The target is a bacterial ester cyclase, or possibly one domain of it. The site of interest is a surface where helices, strands and loops meet, and the binder is an antibody Fv made of a heavy chain (HC) and a light chain (LC) variable domain.

Target sequence: MSLERNKSLVAQFYGALERADFDAVAAMCSADFVFYGQIDSPRPGIEGFIEAEKKHLDAFENLTMTPQMLVAEGDRVAAYVVVEGDHVGEFYGVPPTGAHLRMSMLNLFTIVDGKVTEKRAHYDRLDHIEQLTAGR

Starting binder: VH: QVQLVQSGAEVKKPGASVKVSCKASGYNFLSGLMHWVRQAPGQGLEWMGRIVPASGLTKYAPRLQDRVTMTRDTSTSTVYMELSSLRSEDTAVYYCARIRVKATDNKAVWGQGTTVTVSS VL: DVVMTQSPLSLPVTLGQPASISCKSSQSRPRPSLIKKLNWFQQRPGQSPRRLIYKGSNLASGVPDRFSGSGSGTDFTLKISRVEAEDVGVYYCMQYIESLRTFGQGTRLEIK

This is the structural model for those sequences.
């Protein structure tokens, strides 16, 4: 188990998401993959995760996902990710505003045998919505 | 297939306004952005601004924002660019463009261009 | 305001030889992933522009793999591994930053 190998996998994960290479994303994940958008609310299955990410990609033009910092310990990687794009579709109930979104997320990955088995997201939804609705 | 068809050439006098249309077909008009870019004779490309067709909201290049207005008509899938207080240096070919960065199919489609000539 | 500076402005090339076009952003403070905000366009004589490269290094649909894009920091490069007659035209970089887009001044590629 290599901490650098695990960090590299997470960086590749975001690269694949950003270019919508969902076959590559699915190949990086285990069959028992689980996503947590909220504490204690597991969402099992890679297919549901991919469908949600497609909606996010469709809501923004020129969307970029940049892991700025990666911290690894044991079988876990924490990723500080900056996401940017122009708001052109519905996002969390907000109709398109044309605003430039620049947001950060912290995601905790668990990696077993070279596969992502769990992803836990942490983000400030109020900040995201305030950015989308602040300008006219 | 995606197409952007622009209105025909215009000849204008200084001080007038021009309104160029761009009719879109072959995709969901409300998706993404529509850009306007102009090119003066023998010169490079200049980005003028863009509109979000779903909402009508705009962002303009700071150099032009006092003179440019972009609008759309969702019932005809058409965007418009209007430039006021025309000067001879506004003589150019005006393009609309749909530049997508989505999924693995990131096509960019440009209109055929509309020549606007400003002369006394 | 960000300025995109291309070099060279005129690029005569022998058929079958490589070509390289540079584009530099005036952005003084690095933003992570400036390369991800860079596009390359080609305008053949008498035609509308078309996109060659998006997000710095990704080939647009239908673009031959003899084209490639790269860069880091504020310095970006478009390469053509073997120039063909159909490659004649003007090449523009464009960078999208905070909802604004800025084109470079263009590089005219010609066959010697």
């Amino acid at each position: 188990m290599s901490l650098e190998r695990n960090k590299s996998l997470v960086a590749q994960f975001y690269g694949a998401l950003e270019r919508a290479d969902f076959d590559a994303v699915a190949a990086m994940c285990s069959a028992d993959f689980v996503f947590y958008g909220q504490i204690d609310s597991p969402r099992p299955g890679i297919e549901g995760f991919i469908e949600a990410e497609k909606k996010h990609l469709d809501a923004f033009e020129n969307l970029t996902m940049t892991p700025q910092m990666l911290v690894a310990e044991g079988d876990r990687v924490a990723a500080y990710v900056v996401v940017e794009g122009d708001h052109v579709g519905e996002f969390y109930g907000v109709p398109p505003t044309g605003a430039h979104l620049r947001m950060s997320m912290l995601n905790l990955f668990t990696i077993v045998d070279g596969k992502v088995t769990e992803k836990r997201a942490h983000y400030d939804r109020l900040d995201h919505i305030e950015q989308l609705t602040a300008g006219r | 297939q995606v197409q952007l068809v622009q209105s025909g050439a215009e000849v204008k006098k200084p001080g007038a306004s021009v309104k160029v249309s761009c009719k879109a077909s072959g995709y969901n008009f409300l998706s993404g952005l529509m850009h306007w870019v102009r090119q003066a004779p023998g010169q490079g490309l200049e980005w003028m601004g863009r509109i979000v067709p779903a909402s009508g909201l705009t962002k303009y290049a700071p150099r032009l924002q006092d003179r440019v207005t972009m609008t759309r008509d969702t019932s005809t899938s058409t965007v418009y660019m209007e430039l006021s207080s025309l000067r001879s240096e506004d003589t150019a070919v005006y393009y609309c463009a749909r530049i997508r960065v989505k999924a693995t199919d990131n096509k960019a489609v440009w209109g055929q261009g509309t020549t606007v000539t400003v002369s006394s | 305001d960000v300025v995109m500076t291309q070099s060279p402005l005129s690029l005569p090339v022998t058929l079958g030889q490589p070509a390289s076009i540079s584009c530099k952003s005036s952005q003084s403070r690095p933003r992570p992933s400036l390369i991800k905000k860079l596009n390359w366009f080609q305008q053949r004589p008498g035609q509308s522009p078309r996109r060659l490269i998006y997000k710095g290094s990704n080939l647009a649909s239908g673009v031959p793999d003899r084209f490639s894009g790269s860069g880091s920091g504020t310095d970006f490069t478009l390469k053509i591994s073997r120039v063909e007659a159909e490659d004649v035209g003007v090449y523009y970089c464009m960078q999208y930053i905070e909802s604004l887009r800025t084109f470079g001044q263009g590089t005219r590629l010609e066959i010697k």

The site includes the target's stretch from L57 to Q68, with neighbours around E18, E84 and H100. Binder residues always carry HC or LC here, and unprefixed residues belong to the target. Numbering runs sequentially along each chain and follows no antibody scheme. All structures and binding outcomes are computed predictions, and none has been measured.

Each trial mutates the current lead, the best design so far. At first this is the starting binder, which cannot be placed reliably on the target.

Trial 1 combines HC L33→Y and LC S99→R. In this binder, the pair is predicted to reduce binding. Both mutations add bulk, an aromatic ring in CDR-H1 and a long, positive side chain in CDR-L3. Neither the lead nor the variant has a dependable placement, so contacts cannot explain the result. Both mutations are dropped.

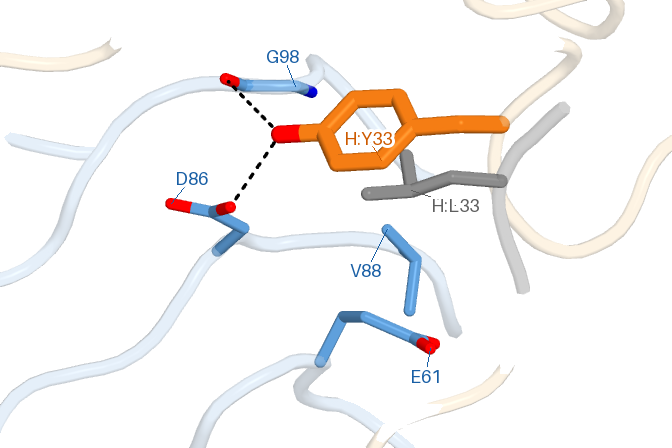
HC L33→Y near target E61, D86, V88 and G98, with the old side chain in gray, the new one in orange and target residues in blue. Dashes in these pictures mark polar contacts in a single prediction; the description keeps to bonds found in a majority of the models.

Trial 2 makes HC S55→V and HC K102→R. The variant's modelled affinity is lower than that of the current lead. The first mutation removes a hydroxyl from CDR-H2, and the second keeps a positive charge in CDR-H3 but changes its shape. With the binding geometry still uncertain, we cannot say which matters. The starting binder stays.

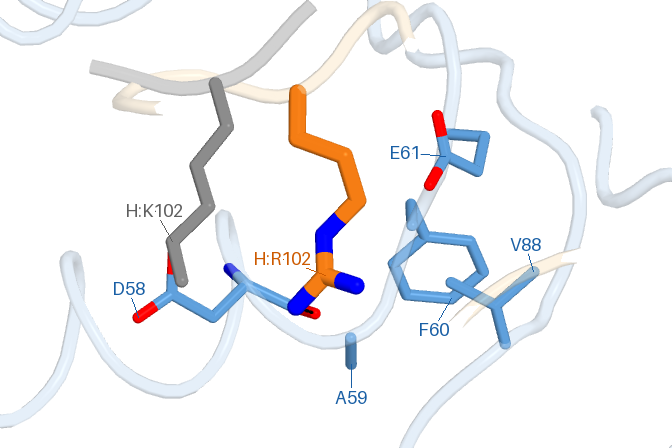
HC K102→R, shown with target D58, A59, F60, E61 and V88.

Trial 3 pairs HC G32→K with HC L57→T, and this variant is expected to bind more loosely. A flexible glycine in CDR-H1 becomes long and charged, while a leucine in CDR-H2 becomes smaller and more polar. Again there are no trustworthy contacts to compare, and neither mutation is kept.

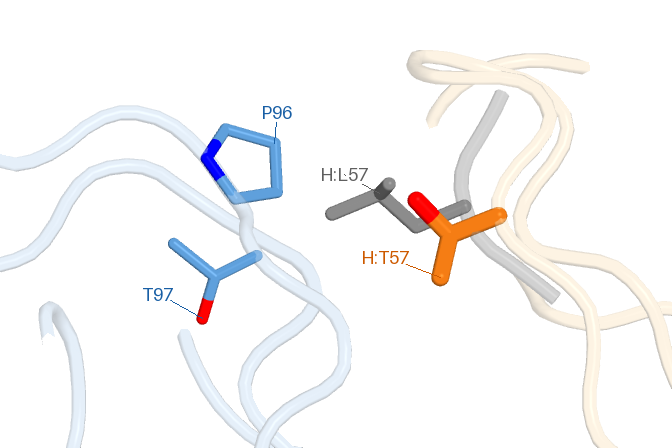
HC L57→T beside target P96 and T97.

Trial 4 tests HC S31→K alone. The prediction is that it strengthens binding. The complex now has a well-defined arrangement, in which the new CDR-H1 lysine forms a salt bridge with target D58. Serine is short and neutral, so lysine's reach and charge plausibly supply an anchor on this acidic residue. The variant becomes the current lead.

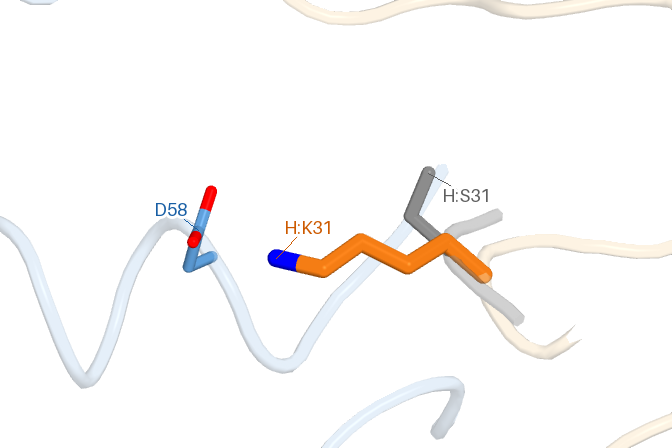
HC S31→K and target D58.

Trial 5 makes LC R31→P, giving a worse predicted binder than the current lead. This CDR-L1 arginine has mixed surroundings: it forms a salt bridge with target E84, but also lies against the like-charged R102. Proline removes both the attraction and the repulsion while restricting the backbone, and the binder's placement becomes uncertain. The lost bridge or an altered loop shape may be responsible. The lead is unchanged.

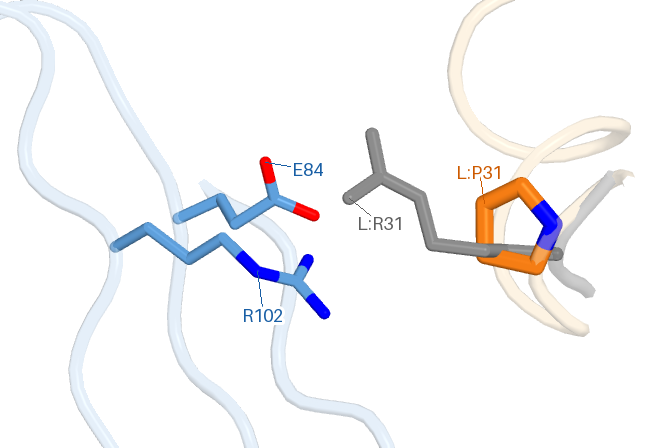
LC R31→P with target E84 and R102.

Trial 6 makes LC Y96→R. Against the target, the variant is computed to perform far worse than the current lead. The CDR-L3 tyrosine rests against target N62, D86 and H100 and hydrogen-bonds to D86 and H100. With arginine, no reliable complex emerges. A nearby aspartate might seem to invite a positive charge, but a flexible arginine probably cannot reproduce the fit of the ring and its hydroxyl. Tyrosine stays.

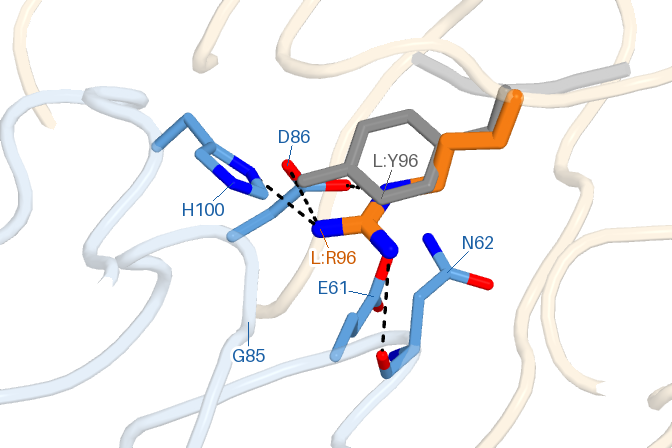
LC Y96→R among target E61, N62, G85, D86 and H100.

Trial 7 makes HC G32→S. In this binder, the mutation greatly boosts predicted binding. The glycine only grazes target E61 and V88, whereas serine hydrogen-bonds to E61.

The neighbours adjust too. HC L33 now lies against E61 and hydrogen-bonds to it through the backbone. HC V101 shifts a backbone hydrogen bond from E61 to N62 and loses its packing against N62, while HC R100 gives up a salt bridge with E61. A small polar side chain seems to settle the loops around this glutamate, so the benefit may extend beyond its own bond. HC S32 joins HC K31 in the current lead.

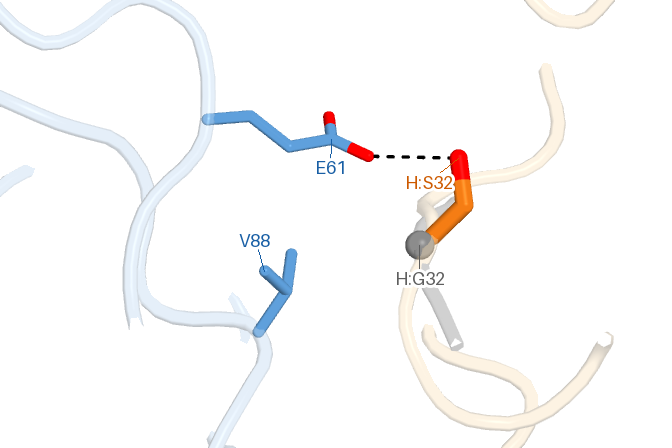
HC G32→S beside target E61 and V88.

Trial 8 combines HC L33→V and LC P32→L. The variant's computed affinity is far lower than the current lead's. HC L33 nestles against target E61, D86 and V88, and LC P32, in CDR-L1, touches Q68. After the mutations, the binder has no dependable position. Valine may be too short to fill the leucine's space, and losing proline may loosen its loop, but the trial cannot separate these effects. Both are discarded.

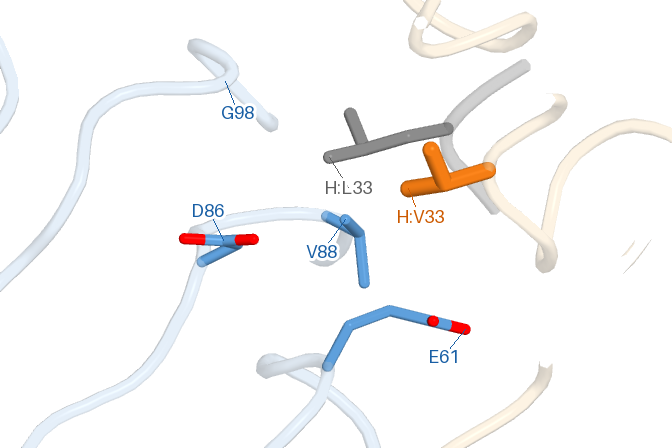
HC L33→V with target E61, D86, V88 and G98.

Trial 9 makes HC V101→D, and the variant is predicted to bind far more loosely. This CDR-H3 valine uses its backbone to hydrogen-bond with target N62, including a main-chain to main-chain pairing. Aspartate leaves only a glancing contact there. Also lost are the HC K31 salt bridge to D58, the HC K102 bond to the D58 backbone and the HC R100 contact with E61, although LC K55 gains a bond to the E18 backbone. A negative charge near the acidic E61 likely displaces the loop. The lead keeps its valine.

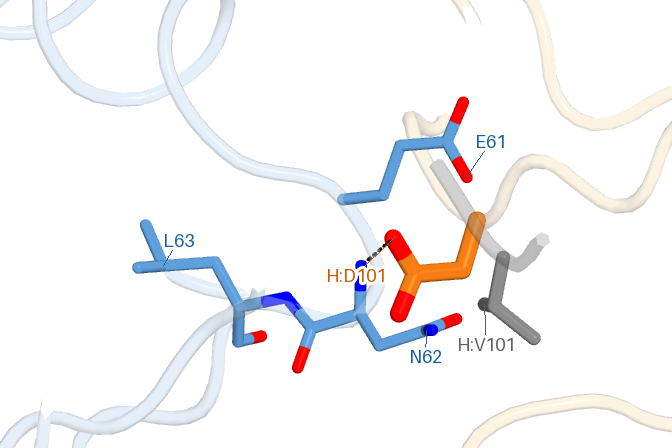
HC V101→D alongside target E61, N62 and L63.

Trial 10 pairs HC V101→Q with LC K36→N. The expectation is that together they weaken binding greatly. Glutamine preserves the backbone bonds to target N62 and adds packing there. In CDR-L1, however, the lysine forms a salt bridge with E18, hydrogen-bonds to T66 and the M65 backbone, and touches T64, while asparagine retains only the T64 contact.

Elsewhere, HC R100 gains a salt bridge with E61, but HC K31 loses D58 and LC K55 loses its bond to the L63 backbone. Shortening LC K36 is a plausible cause, though it is not tested alone. Neither mutation is carried forward.

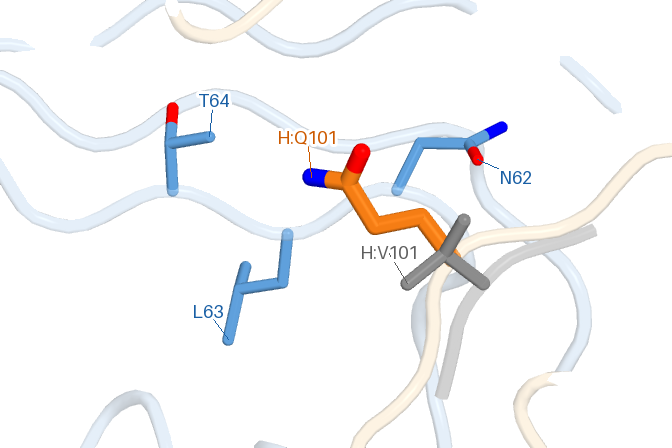
HC V101→Q alongside target N62, L63 and T64.

Trial 11 makes HC R100→H, which yields a worse modelled binder than the current lead. The CDR-H3 arginine lies along target E61, whereas histidine leans on N62. HC V101 loses a backbone bond to N62 and LC K55 loses a salt bridge with E18. New packing, of HC K102 against F60 and LC K55 against T64, apparently does not compensate. Arginine is retained.

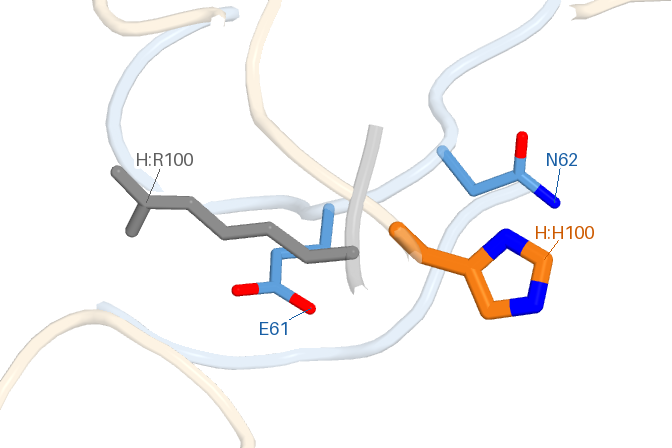
HC R100→H with target E61 and N62.

Trial 12 makes HC R100→K. Against the target, this variant is predicted to perform far worse than the current lead. Lysine keeps both the charge and the contact with target E61, and HC V101 gains packing against N62. Yet the HC S32 bond to E61 and the LC K55 bridge to E18 disappear. Taken with the histidine result, this suggests that arginine's length and flat guanidinium group support the surrounding interface, although the contacts do not fully explain so large a drop. The lead stands.

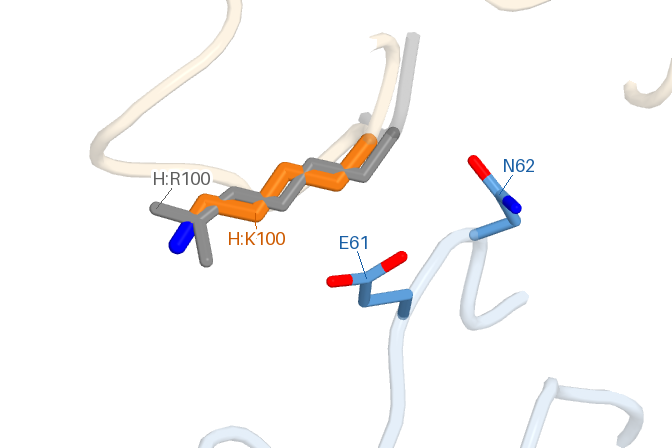
HC R100→K with target E61 and N62.

Trial 13 combines HC K31→N and LC Y96→R. In this binder, they sharply reduce predicted binding. Asparagine gives up the salt bridge with target D58 and merely brushes D58, E61 and V88. LC Y96, which in this lead contacts N62, gives way to an arginine that keeps that contact and hydrogen-bonds to H100 and the N62 backbone. HC V101 also gains packing against N62. New contacts evidently do not guarantee improvement. Trials 4 and 6 give reason to suspect each mutation, and neither is kept.

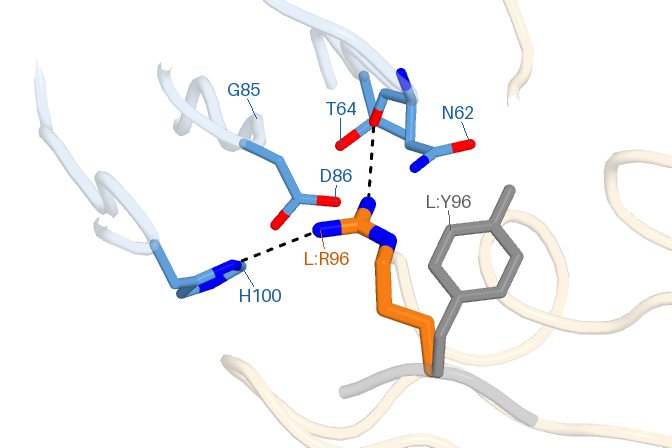
LC Y96→R among target N62, T64, G85, D86 and H100.

Trial 14 pairs HC A54→K with LC R31→D. The variant's predicted affinity is higher than the current lead's. In CDR-H2, lysine rests against target P96 as alanine does. In CDR-L1, aspartate gives up the bridge to E84 but turns a like-charge encounter with R102 into a salt bridge. LC P32 gains contact with T66, while HC S32 loses its hydrogen bond to E61. The charge reversal is the more visible explanation, but neither mutation is isolated. Both are carried forward.

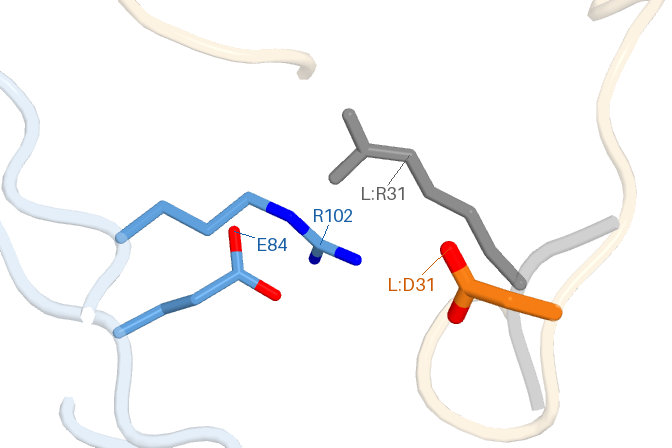
LC R31→D with target E84 and R102.

The trial 14 variant is the best design overall. It carries HC S31→K, HC G32→S, HC A54→K and LC R31→D, has a confidently modelled interface, and is predicted to bind far better than the start.

Final binder: VH: QVQLVQSGAEVKKPGASVKVSCKASGYNFLKSLMHWVRQAPGQGLEWMGRIVPKSGLTKYAPRLQDRVTMTRDTSTSTVYMELSSLRSEDTAVYYCARIRVKATDNKAVWGQGTTVTVSS VL: DVVMTQSPLSLPVTLGQPASISCKSSQSRPDPSLIKKLNWFQQRPGQSPRRLIYKGSNLASGVPDRFSGSGSGTDFTLKISRVEAEDVGVYYCMQYIESLRTFGQGTRLEIK

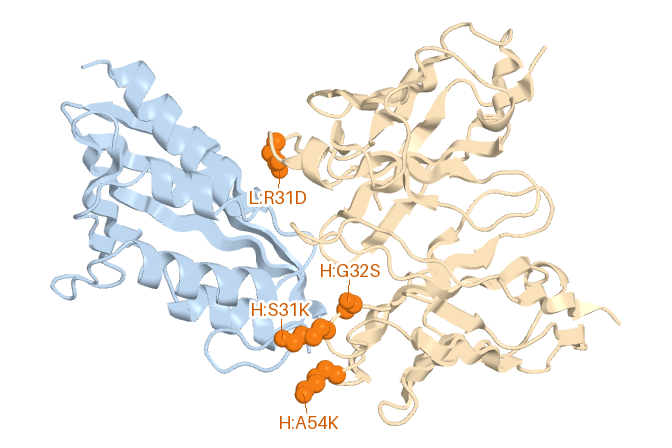
The whole final complex, with the target in pale blue, the binder in pale orange and the side chains that differ from the start as orange spheres.

What does this target want from a binder? The predictions favor a close fit to its D58, E61 and N62. That means lysine at HC 31 to reach D58, serine over glycine at HC 32, arginine at HC 100 against E61, and valine at HC 101 with its backbone paired to N62. Beside them, the preferred designs keep leucine at HC 33 across E61, D86 and V88, and tyrosine at LC 96 against N62.

Farther out, the best model has a long, positive side chain at LC 36 for target E18, M65 and T66, and an acidic one at LC 31 facing R102. Its LC K37 and LC R101 pair with E84 and D86 respectively, and CDR-H2 covers P96 to G98. These features, like the leucine at HC 33, rest on paired mutations or on contacts alone, so they are less certain.

The predictions disfavor aspartate at HC 101, proline at LC 31, arginine at LC 96, and histidine or lysine at HC 100. On this surface, matching the local charge appears to help only when the side chain's length and shape also fit.